# Refining a two-helix minibinder against a gamma-glutamylcyclotransferase family protein

The starting design is a 65-residue minibinder whose two helices lie against a gamma-glutamylcyclotransferase family protein from Ditrysia. Every structure and binding outcome here is a computational prediction, not a measurement.

Target sequence: MIHLTVRPLSYIRQSKVKYFSEMTHKVFVYGTLKRNEPNHHWLTAPENGYGKFIAEGRTRTKYPLIIATKYNIPFLIYSPGQGNNVRGEIYEVDNIMLSKLDILEDHPNYYIREIDDIEVEKTDTNDVETVKCWVYFLKSFKQELLSRPQMDNYSSGGSHGLPYMESNNESTLEDLDDITRK

Starting binder: SNEEEIDKLLDILMALEKILEIVLKMLRQVPPKDKEKRKILKKMADDIIRKMQKIYKKIRELMEQ

The two are predicted to dock like this:
């Protein structure tokens, strides 16, 4: 016997609120969005949505992390098995914040986000926990980028010799033609 | 009532999310060289996001009363 029920308005209201509040994602950031880096405020600004620091971590797969463009922007190259296990930070974000990050990273035109495994060391244990996170990669890239110095940790202060150069806002990704394969 | 206002705000929020999806789809279809159109669409998306956040905050405040 199948029972047909009409859901009350309060249930529908709660489902809509749950959709907006409980659809969260884990995002791994390795560049200017990290704490104490120039663009971190995007993750903390309430007008952009919900964002919460979860943990520091490393990519399980090795990737090249390089600096490119005249603005000295960090790029994580989708060339698995090359480079380093890249250090970064995991954030829990809502759908609104994820949309904002996609706009900032110009997904999917230049950066492509993929789910990837991020390893987090447990405090006071020997265990490593794996967390599945969205990660933004440069997938269509000129091969000469792989000859640049590859690092395991980004700093805007330029310990790698290439300090971050603030652009005039939205134009930061406009010069990607110099680094992307057509 | 608060319940009626919450329902109206949720309807607006759902509509804005649909509009945001359309704007983001348009943005993904604009050639990278058309920087002016991309700038306009990014601003539209940002404005929608800000409106959605204000509405969501209001809904949470009303639910706490």
């Amino acid at each position: 016997m199948i029972h047909l029920t009409v859901r009350p308005l309060s249930y529908i209201r709660q489902s809509k609120v749950k959709y907006f509040s409980e659809m969260t994602h884990k995002v791994f950031v390795y560049g200017t969005l990290k704490r104490n880096e120039p663009n971190h405020h995007w993750l903390t600004a309430p007008e952009n949505g919900y964002g919460k620091f979860i943990a520091e971590g490393r990519t399980r797969t090795k990737y090249p992390l390089i600096i490119a463009t005249k603005y000295n922007i960090p790029f994580l190259i989708y060339s698995p098995g090359q480079g380093n296990n890249v250090r970064g930070e995991i954030y829990e974000v809502d759908n609104i914040m994820l949309s904002k990050l996609d706009i900032l990273e110009d997904h999917p035109n230049y950066y492509i986000r993929e789910i990837d495994d991020i390893e987090v060391e447990k405090t006071d244990t020997n265990d490593v926990e794996t967390v599945k996170c969205w990660v933004y990669f440069l997938k269509s890239f000129k091969q000469e980028l792989l000859s640049r110095p590859q690092m395991d940790n980004y700093s805007s202060g330029g310990s790698h010799g290439l300090p971050y150069m603030e652009s005039n806002n939205e134009s930061t990704l406009e010069d990607l033609d110099d680094i992307t394969r057509k | 009532s608060n319940e009626e206002e919450i329902d109206k705000l949720l309807d607006i929020l759902m509509a804005l999310e649909k509009i945001l999806e359309i704007v983001l789809k348009m943005l993904r279809q604009v050639p990278p060289k058309d920087k002016e159109k991309r700038k306009i669409l990014k601003k539209m998306a940002d404005d929608i996001i800000r409106k959605m956040q204000k509405i969501y905050k209001k809904i949470r405040e009303l639910m706490e009363q």

The binder's first helix runs along target R13, K16, V17 and F20. Its second crosses target I96, K100 and I103 and reaches E170 and E174. Replacements are always in the binder.

## Round 1: L20->I, R38->Q and K42->Y

L20 grazes target S99, R38 forms a salt bridge with target D106, and K42 rests on target I103. With these replacements introduced, predicted affinity falls. No reliable pose emerges, so losing the bridge is only one possible cause.

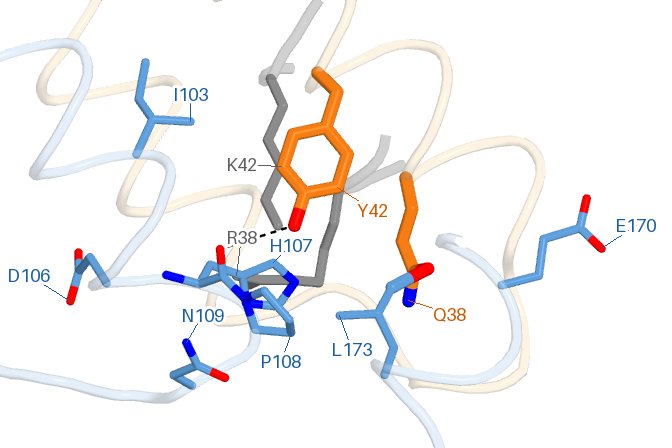
K42->Y and R38->Q near target I103 and D106, with old side chains gray, new ones orange and target residues blue. Each close-up shows one of several predicted models, with close polar atoms joined by dashes; the text goes by what most predictions agree on, which may be fewer bonds.

## Round 2: D7->K

D7 forms a salt bridge with target R13. Judged against the best design so far, still the starting one, D7->K confers diminished predicted binding. The pose is uncertain, but lysine would plausibly repel the arginine that aspartate attracts.

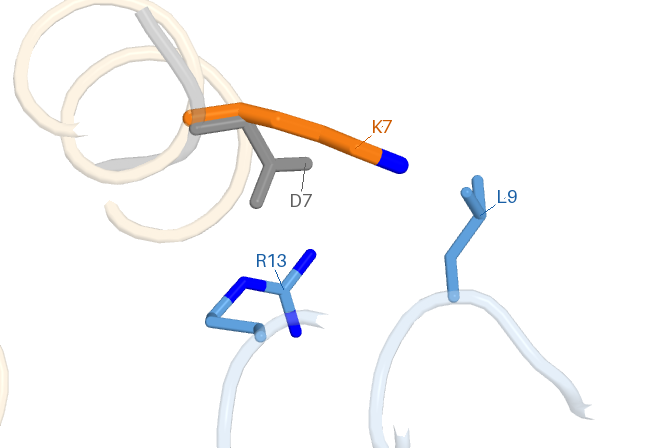
D7->K near target L9 and R13, overlaid on the earlier design's pose.

## Round 3: R28->F, K42->L and I59->V

R28 lies against target P108 and K42 against target I103, while I59 has no lasting target contact. With these replacements, the binder is expected to bind less avidly. The model cannot place it confidently, leaving the cause open.

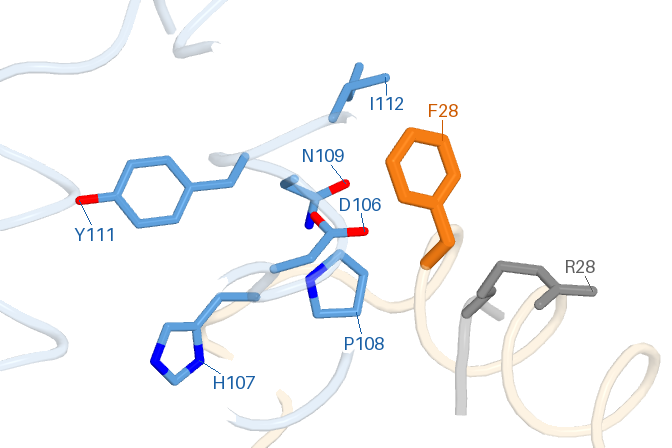
R28->F near target H107, P108 and N109.

## Round 4: L13->F and Q53->A

L13 touches target F20. Q53 hydrogen-bonds to the backbone of target P46 and contacts E47, G49 and I96. With both replaced, predicted affinity rises sharply, and this becomes the best design so far.

F13 reaches target V17, F20 and I96, while A53 keeps only target E47. The aromatic ring may fill this hydrophobic patch better, and alanine may let the helix settle, but their contributions cannot be separated.

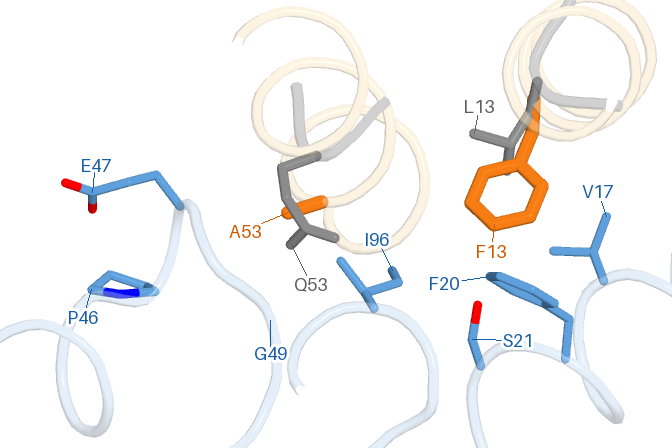
Q53->A and L13->F among target V17, F20, E47 and I96.

## Round 5: D7->N and R28->K

D7 touches target S10 and pairs with target R13, and R28 contacts target P108. Against the best design so far, these replacements weaken modelled binding.

K28 still meets target P108, but neutral N7 only brushes target R13. Together with round 2, this suggests that position 7 needs its negative charge.

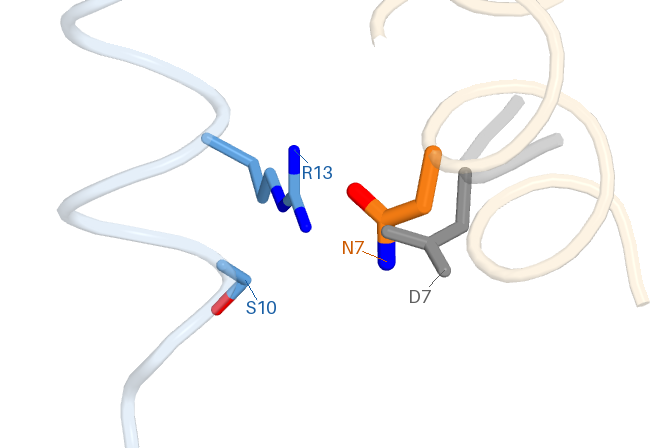
D7->N beside target S10 and R13.

## Round 6: L20->Q, R38->S and K39->R

R38 pairs with target D106, while L20 and K39 skim target S99 and E170, respectively. With these replacements, the binder is predicted to bind far less avidly.

Q20 grazes target S99 and I103, and neither S38 nor R39 holds a contact. The lost salt bridge is a likely contributor, though burying a polar glutamine could also cost stability.

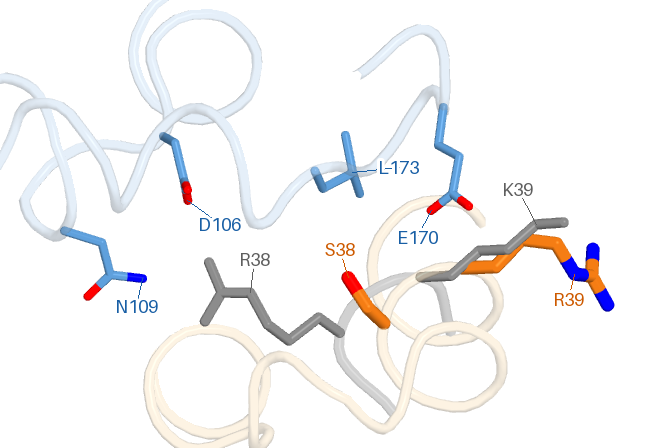
R38->S and K39->R near target D106 and E170.

## Round 7: Y56->K

Y56 sits against target V17 and S21 and hydrogen-bonds to target E22. With Y56->K introduced, computed affinity rises, and the replacement is carried forward.

The pose shifts, and K56 lies across target F20 and I96, ending in a salt bridge with target D94. Lysine probably suits this spot because its hydrocarbon stem covers nonpolar surface while its tip reaches an acid.

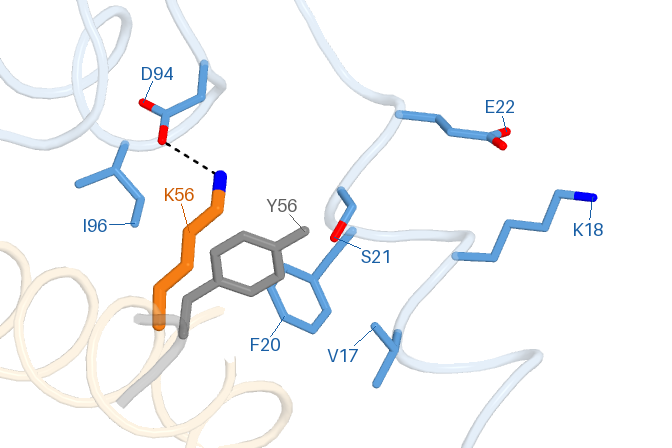
Y56->K among target F20, E22, D94 and I96.

## Round 8: K42->M, I49->Y and I59->Y

K42 contacts target I103, I49 nestles among target N48, I96, S99 and K100, and I59 now touches target F20. Compared with the best design so far, the trio greatly diminishes predicted binding. There is no dependable pose to inspect, although the tyrosines may crowd the interface.

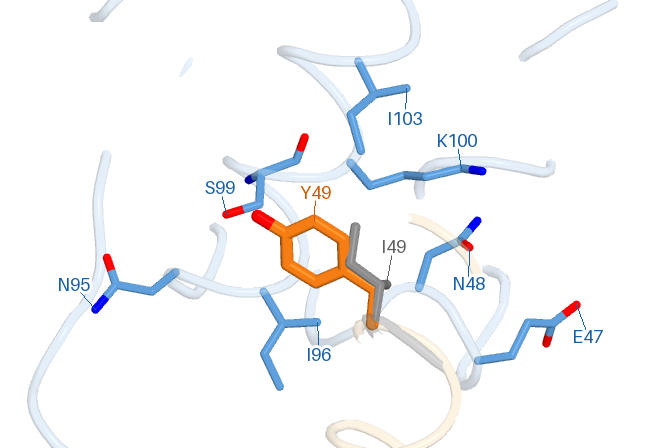
I49->Y near target N48, I96, S99 and K100, overlaid on the earlier design's pose.

## Round 9: L10->K and E17->N

L10 packs against target R13, K16, V17 and F20, and E17 brushes target N95. With these replacements, the binder is expected to bind much less avidly.

K10 retains only target K16 and V17, N17 makes no stable contact, and binder D7 loses a salt bridge to target K16. A positive charge probably fits poorly on nonpolar surface flanked by basic residues.

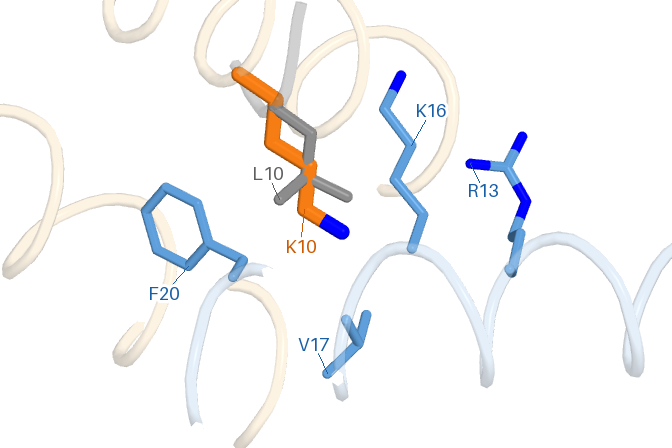
L10->K beside target R13, K16, V17 and F20.

## Round 10: L24->M, K35->R and I49->F

L24 rests on target I103, K35 grazes target E174, and I49 sits among target N48, I96, S99 and K100. With all three replaced, predicted affinity drops steeply. The pose is unresolved, but a second large decline involving an aromatic at position 49 hints at limited room there.

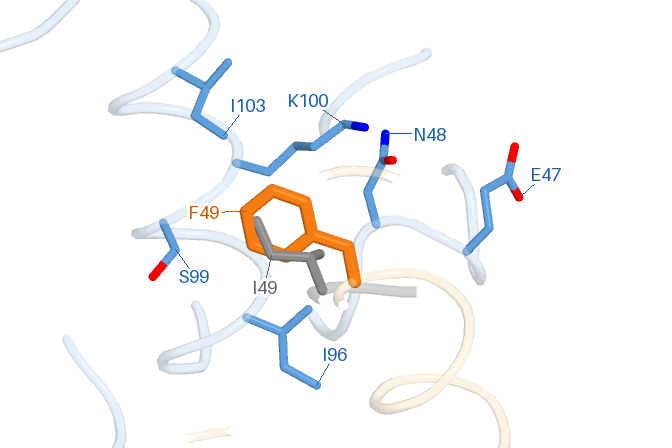
I49->F near target N48, I96, S99 and K100.

## Round 11: E3->D, L24->R and D46->F

E3 packs against target R13, forming a salt bridge and a backbone hydrogen bond. L24 touches target I103, and D46 pairs with target K100. Judged against the best design so far, these replacements improve predicted binding, and all three are kept.

D3 retains only the packing. R24 lies along target I103, hydrogen-bonds to S99 and forms a salt bridge with D102. F46 covers target K100, I103 and L104. The new polar bonds and broader hydrophobic cover together may outweigh the lost bridges.

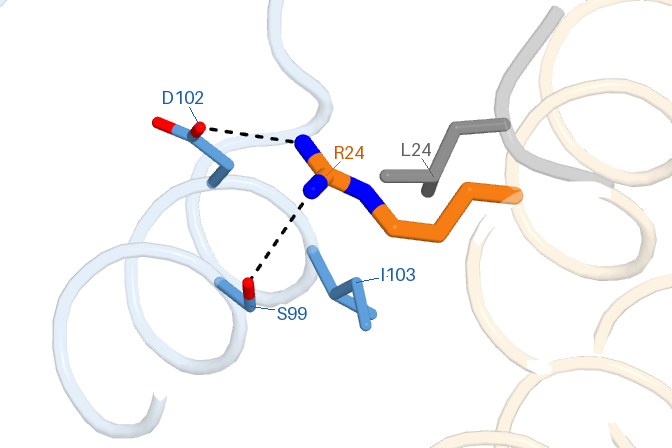
L24->R beside target S99, D102 and I103.

## Round 12: R28->E, V30->T and M63->A

R28 contacts target P108, M63 contacts target V17, and V30, in the binder's loop, has no regular partner. With these replacements, the binder is predicted to bind much as before, so they are not adopted.

E28 keeps target P108 and adds a backbone hydrogen bond with N109. T30 stays unengaged, and A63 skims target R13 and V17. Small gains and losses may cancel.

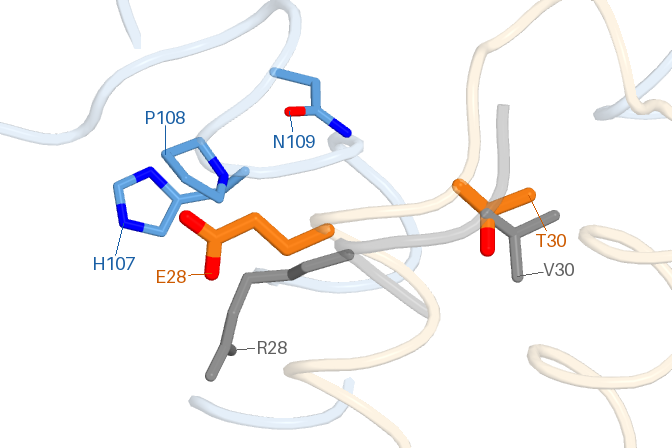
R28->E and V30->T near target H107, P108 and N109.

## Round 13: R24->I, K39->I and F46->I

R24 engages target S99, D102 and I103, K39 touches target E170, and F46 covers target K100, I103 and L104. With isoleucine at all three positions, modelled affinity falls.

I39 still touches target E170, but I24 loses contact and I46 reaches only target I103. Isoleucine seems too short to replace either the arginine's polar reach or the ring's broad face.

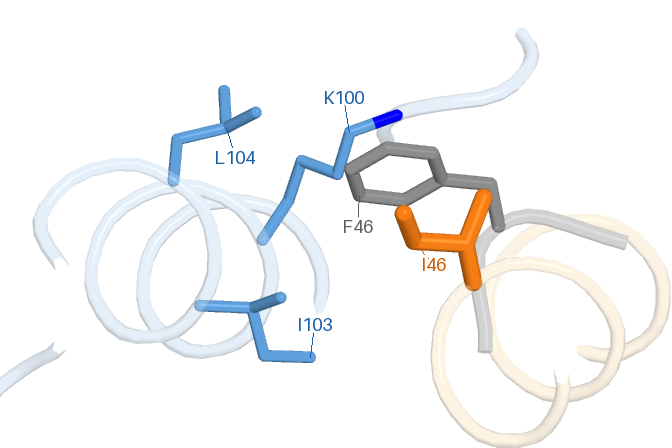
F46->I beside target K100, I103 and L104.

## Round 14: R60->L

R60 makes no sustained target contact. Against the best design so far, R60->L confers essentially no change in predicted binding and is set aside. L60 is equally unengaged, which probably explains the tolerance.

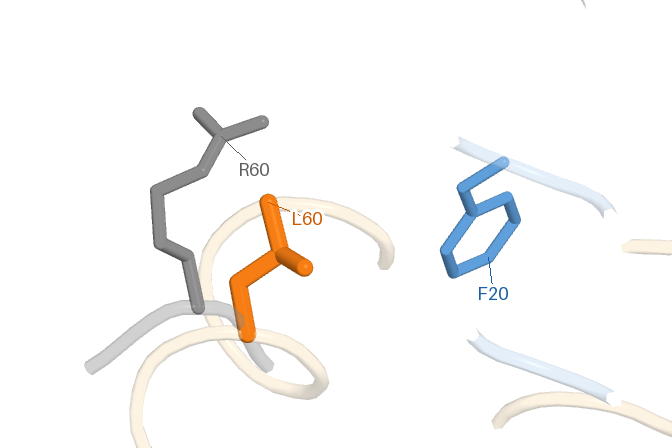
R60->L with target F20.

## Round 15: R28->E

R28 rests on target P108. With R28->E alone, the binder is expected to bind about as before, and arginine stays. E28 trades that packing for a backbone hydrogen bond with target N109, suggesting that charge matters little here.

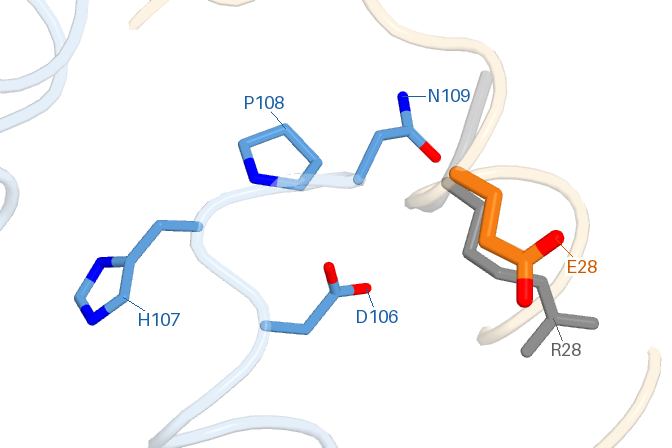
R28->E near target D106, H107, P108 and N109.

## Round 16: R28->E and K57->R

R28 again starts against target P108, while K57 has no consistent partner. With both replaced, predicted affinity holds steady, and neither is kept.

E28 touches target P108 and forms the backbone hydrogen bond with N109. R57 contacts target P46 and hydrogen-bonds to its backbone. Such bonds may merely substitute for bonds to water.

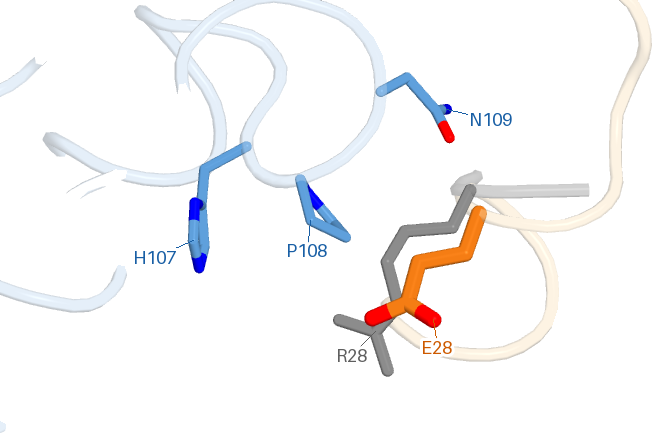
R28->E beside target H107, P108 and N109.

## The resulting design

The best design overall comes from round 11 and carries E3->D, L13->F, L24->R, D46->F, Q53->A and Y56->K. Its interface is confidently modelled, and it is predicted to bind far better than the starting design.

Final binder: SNDEEIDKLLDIFMALEKILEIVRKMLRQVPPKDKEKRKILKKMAFDIIRKMAKIKKKIRELMEQ

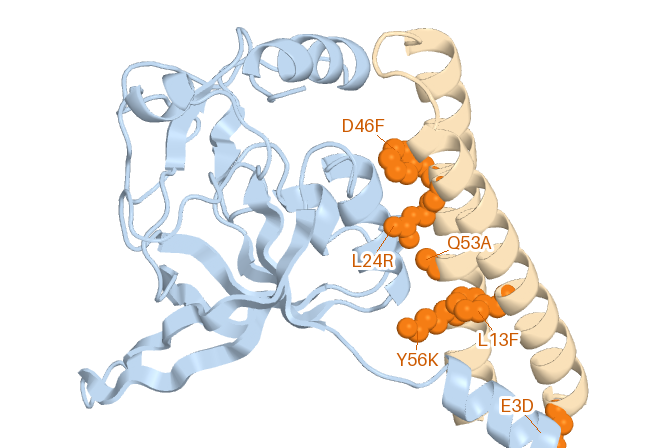
The whole final complex, with the target pale blue, the binder pale orange and side chains that differ from the start as orange spheres.

## What this target wants

The predictions favor hydrophobic cover over two target patches: binder L10 and F13 around target V17, F20 and I96, and binder F46 over target I103 and L104. Between them, they favor a compact isoleucine at binder position 49, and alanine suits position 53 in company with F13.

Around this core they favor matched charges: an acid at binder position 7 for target R13, and long basic side chains at 24, 38 and 56 for target D102, D106 and D94. Binder positions 28, 57 and 60 appear tolerant of the replacements that leave a clear pose.

The predictions argue against positive charge at binder positions 7 and 10, aromatics at 49, shorter side chains at 24, 38 and 46, and giving up lysine at 42. Only positions 7 and 56 show a gain or loss from a lone replacement, so the other preferences are inferred from combinations.